# An antibody Fv against SdhE, variant by variant

The starting design is an antibody Fv that sits against a positively charged stretch of SdhE, an FAD assembly factor from Betaproteobacteria. All structures and effects on binding described here come from computational prediction, not measurement.

Target: MGETPSHSLDAAASPLLDERALSKLHWRCRRGLLENDLFIEQFFTRFEPQLTQRHASGLLALMDLADNDLLDLLLRRREPEAPLDTEEVREVLGMLRQGGSGAATPSH

Starting design: VH: QVQLVQSGAEVKKPGASVKVSCKGSGYSLAVATIHWVRQAPGQRLEWIGEIDPELNLIKYNQKFKGRVTLTVDISASTAYMELSSLRSEDTAVYYCARLNIEVGGGFGIWGQGTLVTVSS VL: DVVMTQSPLSLPVTPGEPASISCRSSQSVVLSKGNIELNWYLQKPGQSPQLLIYGGSNRFSGVPDRFSGSGSGTDFTLKISRVEAEDVGVYYCMQDSESPYTFGQGTKVEIK

Predicted structure:
């Protein structure tokens, strides 16, 4: 049981994205693999009202990955490594994994 | 109503740099996604990169990475593309264009183009 | 990079006749949810490009209904049902499914 780190304070310092920015961000997160899109759609459904510019930065860094590399991160087969291993990326990756949690781990 | 107006034609020598401006009117560039595209004489259109200050996004076509810098001056409502280490094959018309906001695809508004000529 | 290939490269037409331009991509430009990331532009002589079609088949604001786009996967078509003199210029397809965004070679439509 991990404690929530203080990175939520860092996210609160960033401006919230308005509806136009959210629409642009969502458009940029569309993928060629359905599995990735399912995680991404659940992420936006759950977190959209609280997304900040800092969240956008982390998310866009993840969207630079090839579809299979992104999926490996979403399914917890790998963890991010430098230079991708930033607080922004870790925060958003945690949110993405949480939004997709309807696919329970086999040992639940 | 919404326009992109670019700086005038430039003549440069090989090895120099050029900075092309793209002034937006009728709209704030703070919320825009601006793309840069060039067209060498008789050639197809070629995407250079994009900048979106609202999303803190800058992306470059890897062909130009290291030589191109995109910036936006929000208070002047002006986007800039700077291309360094110019070569004769960089002779082209350079366009700025705005992403179509309805669907996030296609470039719905274009600047008039800026001819950059690189010759010795 | 996704390679976009247009045919024909030159298309002489008589006003009032239909015209058809093909664009093929080296990989699918259709995303998993069915979104088509294929756009068409017209560059009239001495002008900037102008958007005609986005999303494979959607006419941009102010574009006459004689222009239509169709296709899926890797094969796309722009049709002009009745060519008018003002339609002359170079037509380009562009994919925005994957960075870098890439354009076709262009199809020059001219009155014969």
């Amino acid at each position: 049981m991990g404690e929530t780190p203080s990175h939520s304070l860092d996210a609160a310092a960033s401006p919230l994205l308005d509806e136009r920015a959210l629409s642009k961000l969502h458009w940029r997160c569309r993928r060629g693999l359905l599995e990735n899109d399912l995680f991404i759609e659940q992420f936006f459904t759950r977190f959209e009202p609280q997304l900040t510019q800092r969240h956008a930065s982390g998310l866009l860094a993840l969207m630079d990955l090839a579809d299979n590399d992104l999926l490996d991160l979403l399914l917890r087969r790998r963890e991010p490594e430098a230079p991708l291993d930033t607080e922004e990326v870790r925060e958003v990756l945690g949110m993405l994994r949480q939004g997709g949690s309807g696919a329970a781990t086999p040992s639940h | 109503q919404v326009q992109l107006v670019q700086s005038g034609a430039e003549v440069k020598k090989p090895g120099a740099s050029v900075k092309v401006s793209c002034k937006g009117s009728g709209y704030s560039l703070a919320v825009a996604t601006i793309h840069w595209v060039r067209q060498a004489p008789g050639q197809r259109l070629e995407w250079i990169g994009e900048i979106d200050p609202e999303l803190n996004l800058i992306k470059y076509n890897q062909k130009f990475k290291g030589r191109v810098t995109l910036t936006v001056d929000i208070s002047a409502s002006t986007a800039y593309m700077e291309l360094s280490s110019l070569r004769s094959e960089d002779t082209a018309v350079y366009y700025c264009a705005r992403l179509n906001i309805e669907v996030g695809g296609g470039f719905g508004i274009w600047g008039q183009g800026t001819l950059v000529t690189v010759s010795s | 990079d996704v390679v976009m290939t247009q045919s024909p490269l030159s298309l002489p037409v008589t006003p009032g006749e239909p015209a058809s331009i093909s664009c093929r991509s080296s990989q699918s430009v259709v995303l998993s949810k069915g979104n088509i990331e294929l756009n068409w532009y017209l560059q009239k002589p001495g002008q900037s490009p102008q958007l005609l079609i986005y999303g494979g088949s959607n006419r941009f604001s102010g574009v006459p209904d004689r222009f239509s786009g169709s296709g899926s996967g890797t094969d796309f078509t722009l049709k002009i049902s009745r060519v008018e003199a003002e339609d002359v210029g170079v037509y380009y397809c562009m994919q925005d499914s994957e960075s870098p965004y890439t354009f076709g070679q262009g199809t020059k439509v001219e009155i014969k």

Binder residues are labelled HC (heavy chain) or LC (light chain), and unlabelled residues are the target's. Numbering is sequential along each chain.

The second heavy-chain loop, CDR-H2, supplies several salt bridges: HC E50 to R28, HC D52 and HC E54 to K24, and HC K59 to D64. Nearby, HC L55 lies against K24 and L25, and HC L57 against R28 and L60. In CDR-L1, LC E37 pairs with R30 and LC K33 with E41, while LC S32 hydrogen-bonds to D37 and the backbone of R31.

## 1. LC L31I

LC L31 rests against R30. With isoleucine there, the binder likely ranks alongside the parent (the best design so far), which stays. The new side chain touches both R30 and R31, but either aliphatic shape seems adequate.

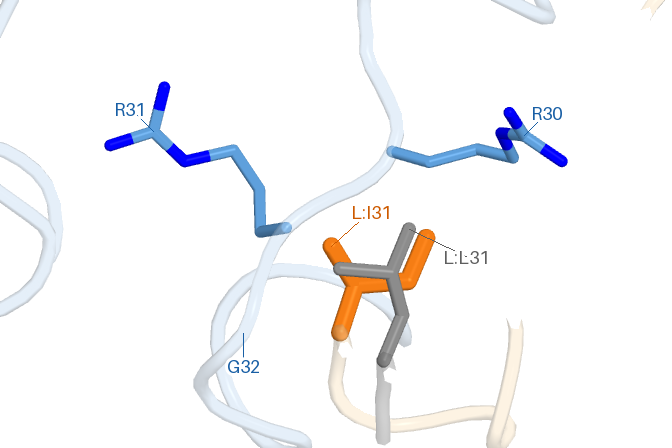
LC L31I, with the old side chain in gray, the new one in orange, and target R30, R31 and G32 in blue. Only one of the repeated predictions is pictured each time, with dashes for its possible hydrogen bonds; the description keeps to bonds found in a majority of the models.

## 2. HC Y27M + HC D52Y + HC G104W

HC Y27 has no consistent target contact, HC D52 pairs with K24, and HC G104 makes a backbone hydrogen bond to W27. Following these mutations, the predicted complex is far less stable, and the parent stays. No reliable pose emerges. A lost salt bridge and added aromatic bulk are both plausible causes.

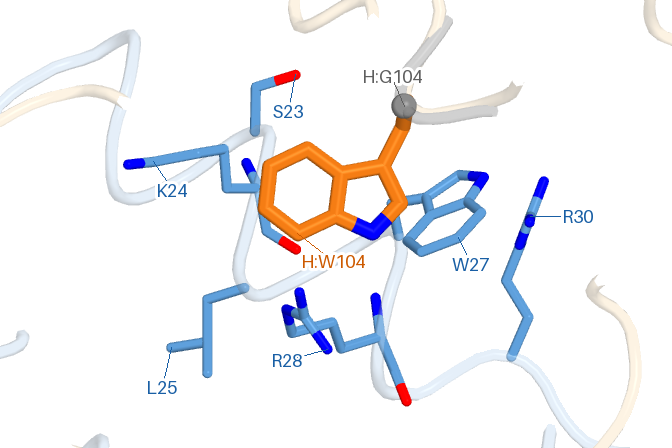
HC G104W, laid onto the parent's pose, near target K24, W27, R28 and R30.

## 3. HC T33Q + HC V103L + LC S32Q

HC T33 grazes K24 and R28, HC V103 grazes W27, and LC S32 engages R31, L34 and D37. When these mutations are applied, binding should weaken, so they are dropped. HC Q33 only brushes the target, and HC L103 makes no lasting contact. LC Q32 touches L34 and D37 without serine's hydrogen bonds, a loss that may outweigh a new bond from LC Y101 to R28.

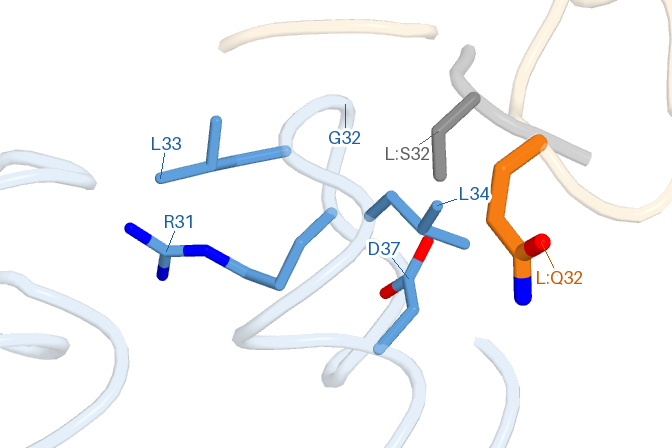
LC S32Q beside target R31, L34 and D37.

## 4. HC E50R

HC E50 forms a salt bridge with R28. The model suggests that arginine leaves affinity lower than before, and the parent stays. The variant cannot be placed with confidence, but the charge reversal probably turns attraction into repulsion.

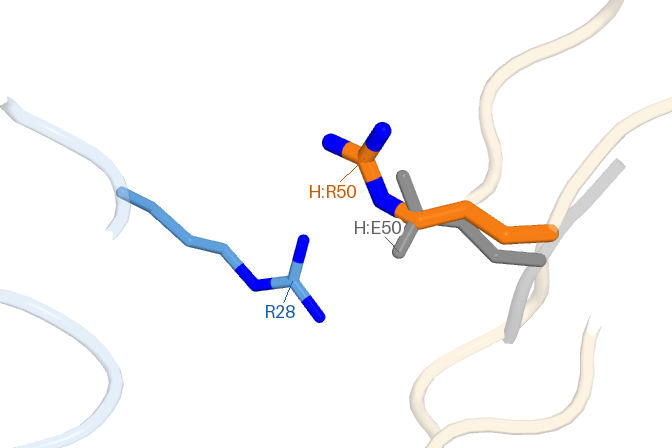
HC E50R with target R28.

## 5. HC N56E + HC G104E + LC S97F

HC N56 brushes Q53 and S57, HC G104 has its backbone bond to W27, and LC S97 has no regular partner. With these mutations, the binder likely ranks above the parent, and it becomes the new one. HC E56 now leans on Q53, HC E104 keeps the backbone bond while packing against W27, and LC F97 covers G32. The larger side chains may fill spare room, though this variant cannot separate their contributions.

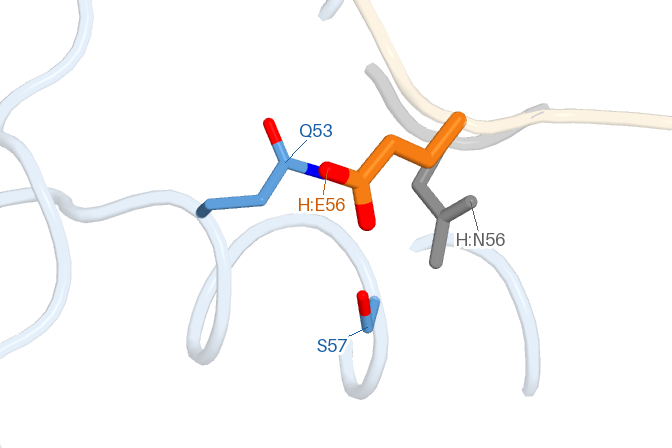
HC N56E near target Q53 and S57.

## 6. HC E56N

HC E56 lies against Q53. Following its return to asparagine, the modelled complex is about equally stable, so the parent keeps glutamate. Asparagine again only skims Q53 and S57. The previous gain therefore probably comes from HC G104E, LC S97F or both.

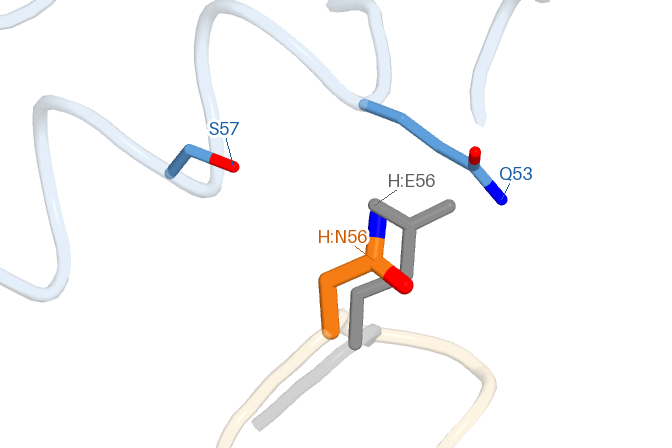
HC E56N near target Q53 and S57.

## 7. HC V31H

HC V31, in CDR-H1, touches R20 and makes a backbone hydrogen bond to K24. When histidine replaces it, binding should weaken, and valine stays. Both contacts survive, so they do not explain the decline.

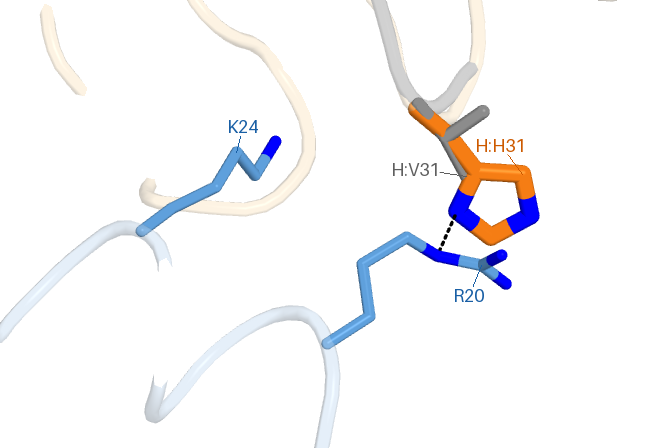
HC V31H with target R20 and K24.

## 8. HC E50W + HC E54Y + HC E104V

In the parent, HC E50 pairs with R28, HC E54 pairs with R20 and K24, and HC E104 contacts W27. The model suggests that replacing all three leaves affinity far lower, and the parent stays. No dependable pose results. Removing three acids likely spoils the charge match to this basic helix.

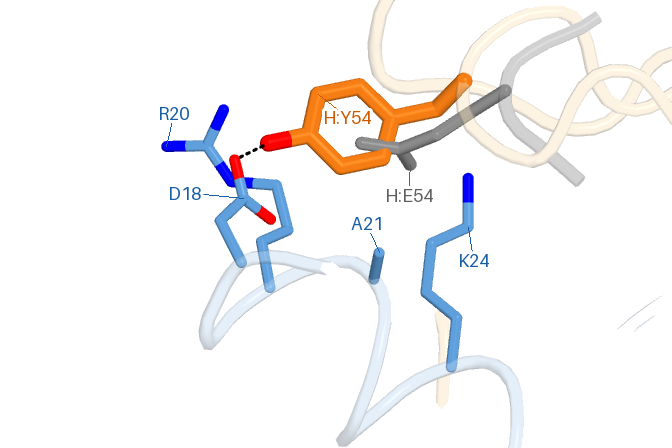
HC E54Y near target D18, R20, A21 and K24.

## 9. HC D52S + LC S32K + LC K33E

HC D52 pairs with K24, LC S32 bonds to R31 and D37, and LC K33 pairs with E41. With these mutations, the binder likely ranks far below the parent and is set aside. Its pose is uncertain, but giving up two salt bridges and putting an acid near E41 could account for the fall.

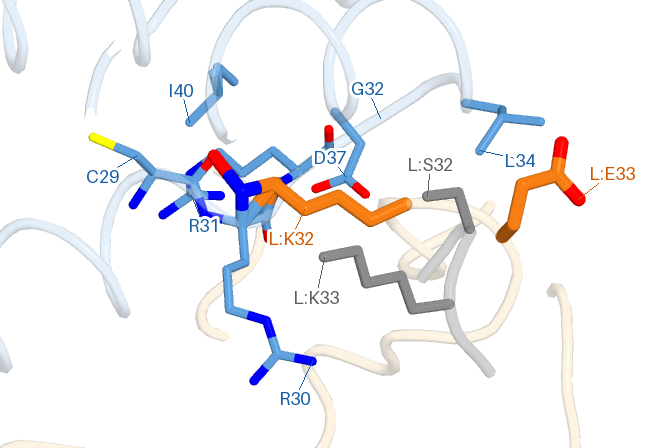
LC S32K + LC K33E near target R30, R31, L34 and D37.

## 10. HC E56D

HC E56 contacts Q53. Following this shortening, the predicted complex is less stable, and glutamate stays. Aspartate only grazes S8 and Q53. Asparagine also gives up the Q53 packing, at no apparent cost, so the trouble may be a negative charge held closer to the backbone.

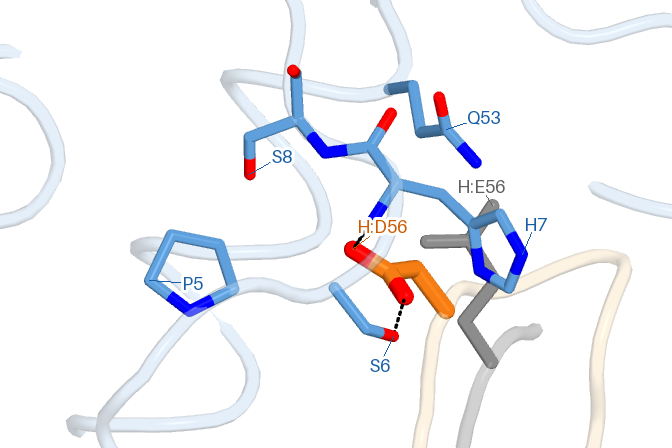
HC E56D near target H7, S8 and Q53.

## 11. LC D96N

LC D96, in CDR-L3, has no lasting target contact. When it becomes asparagine, binding should strengthen, and this variant becomes the parent. LC N96 merely brushes W27, but HC I101 gains contact with S23 and HC E104 gains a salt bridge to R30. Removing the charge may let CDR-H3 settle more favorably.

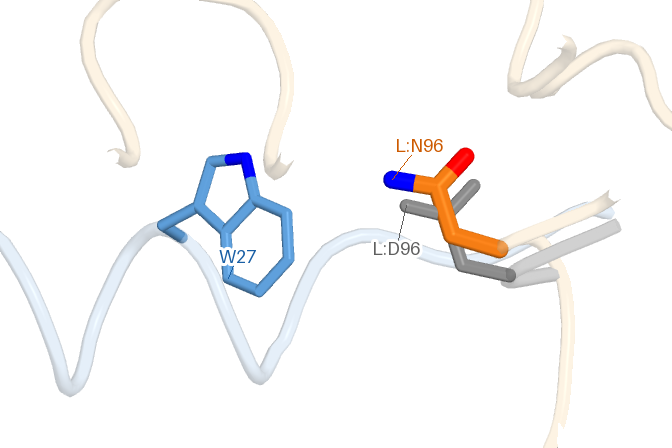
LC D96N with target W27.

## 12. HC L57W

HC L57 rests on R28 and L60. The model suggests that tryptophan lowers affinity, so leucine stays. The ring touches the same residues, but the bridge from HC E104 to R30 disappears. Extra bulk may shift the binder enough to disturb contacts elsewhere.

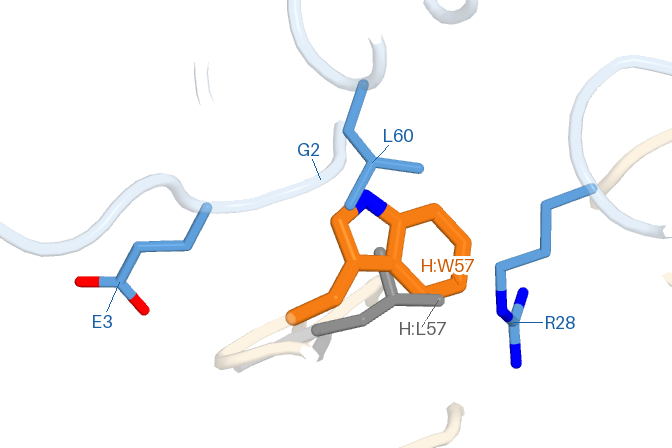
HC L57W near target R28 and L60.

## 13. HC G105F + LC S32T + LC N96R

HC G105 and LC N96 skim W27, while LC S32 bonds to R31 and D37 and touches L33 and L34. With these mutations, the binder likely ranks far below the parent, which stays. HC F105 and LC R96 both press against W27, but the arginine also approaches the like-charged R28. LC T32 keeps only the D37 hydrogen bond, and HC E104 loses its bridge to R30. Repulsion and lost polar contacts may outweigh the added packing.

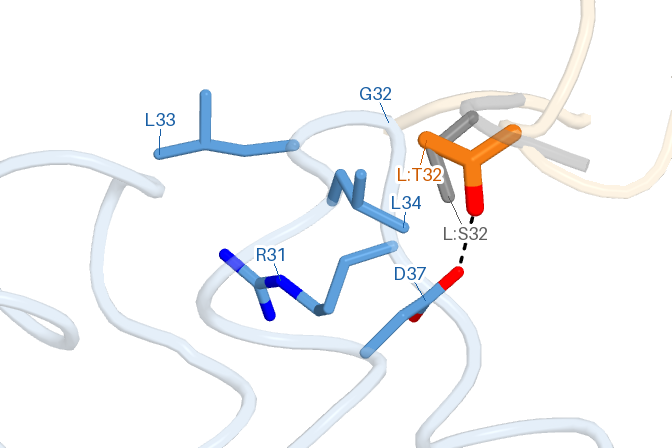
LC S32T beside target R31, G32, L33, L34 and D37.

## 14. LC V30L + LC S32M + LC N96M

LC V30 grazes G32, LC S32 bonds to R31 and D37, and LC N96 brushes W27. Following these mutations, the computed complex is far less stable, and none is kept. LC L30 still grazes G32, LC M32 touches only L34, and LC M96 has no regular partner. The loss of serine's hydrogen bonds likely contributes, as may the disappearance of the HC E104 bridge to R30.

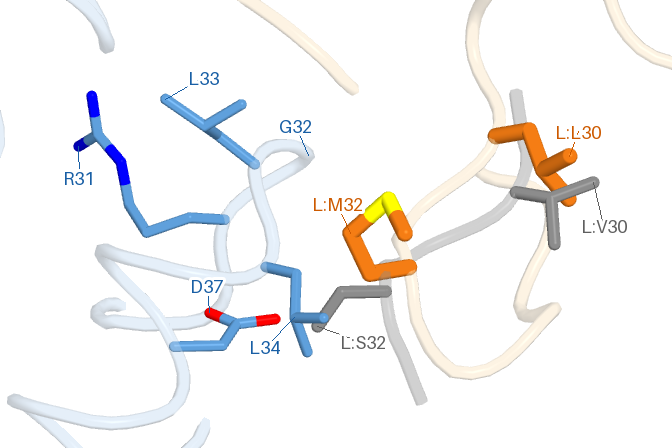
LC V30L + LC S32M near target R31, G32, L34 and D37.

## 15. HC V31A + HC T33S + HC I101V

HC V31 contacts R20 and K24, HC T33 skims K24 and R28, and HC I101 lies across S23, K24 and W27. When all three are trimmed, binding should weaken, so the parent stays. HC A31 keeps its contacts and HC S33 gains a hydrogen bond to R28, but HC V101 reaches only W27. Reduced packing against the helix is a plausible cause.

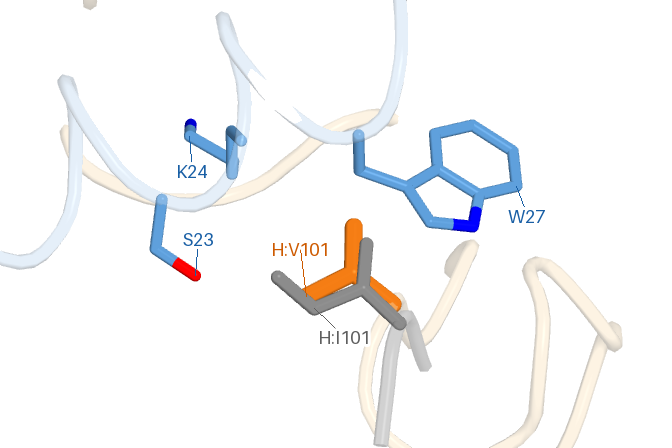
HC I101V with target S23, K24 and W27.

## 16. HC G108D

HC G108, in CDR-H3, has no consistent contact with the target. The model suggests that aspartate leaves affinity higher than before, and the mutation is carried forward. HC D108 has no such contact either, so any benefit is presumably indirect, perhaps through loop shape.

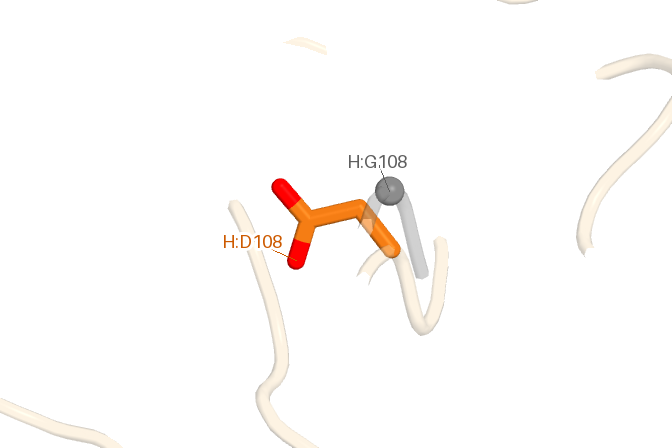
HC G108D, with no target residue close enough to draw.

## 17. HC L57E

HC L57 sits against R28 and L60. With glutamate there, the binder likely ranks below the parent, and leucine stays. HC E57 forms a salt bridge with R28 and still touches L60. That bridge may not repay the cost of drawing a charge out of water into a partly nonpolar site.

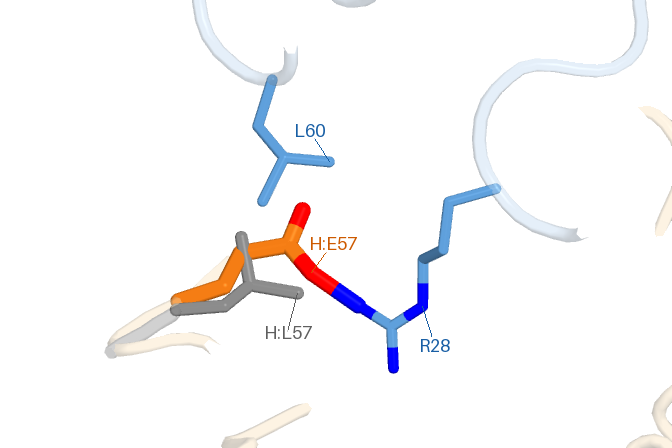
HC L57E with target R28 and L60.

## The resulting design and what SdhE wants

Variant 16 is the best overall and is predicted to bind far better than the start. It carries HC N56E + HC G104E + HC G108D + LC D96N + LC S97F.

Final design: VH: QVQLVQSGAEVKKPGASVKVSCKGSGYSLAVATIHWVRQAPGQRLEWIGEIDPELELIKYNQKFKGRVTLTVDISASTAYMELSSLRSEDTAVYYCARLNIEVEGGFDIWGQGTLVTVSS VL: DVVMTQSPLSLPVTPGEPASISCRSSQSVVLSKGNIELNWYLQKPGQSPQLLIYGGSNRFSGVPDRFSGSGSGTDFTLKISRVEAEDVGVYYCMQNFESPYTFGQGTKVEIK

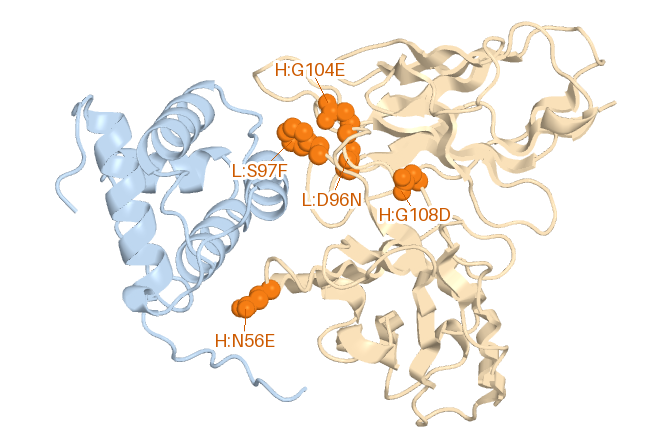
The whole final complex, with the target pale blue, the binder pale orange, and side chains that differ from the start as orange spheres.

The predictions favor acids facing the target's basic stretch: HC E50 at R28, HC D52 and HC E54 at K24, and HC E104 and LC E37 at R30. The lysines HC K59 and LC K33 complete the charge match at D64 and E41.

For packing, they favor medium-sized aliphatic side chains: HC V31 on R20, HC L57 on R28 and L60, and probably HC I101 across S23, K24 and W27. LC 31 accepts leucine or isoleucine. Small, hydrogen-bonding LC S32 and aromatic LC F97 also appear suitable, though both positions vary only in combination with others. Where direct contact is faint or absent, asparagine is preferred to aspartate at LC 96, and aspartate to glycine at HC 108.

The predictions argue against removing or reversing the paired charges, and against histidine at HC 31, aspartate at HC 56, and tryptophan or glutamate at HC 57. Every combination that enlarges LC S32 also fares worse, so serine is the safest choice there.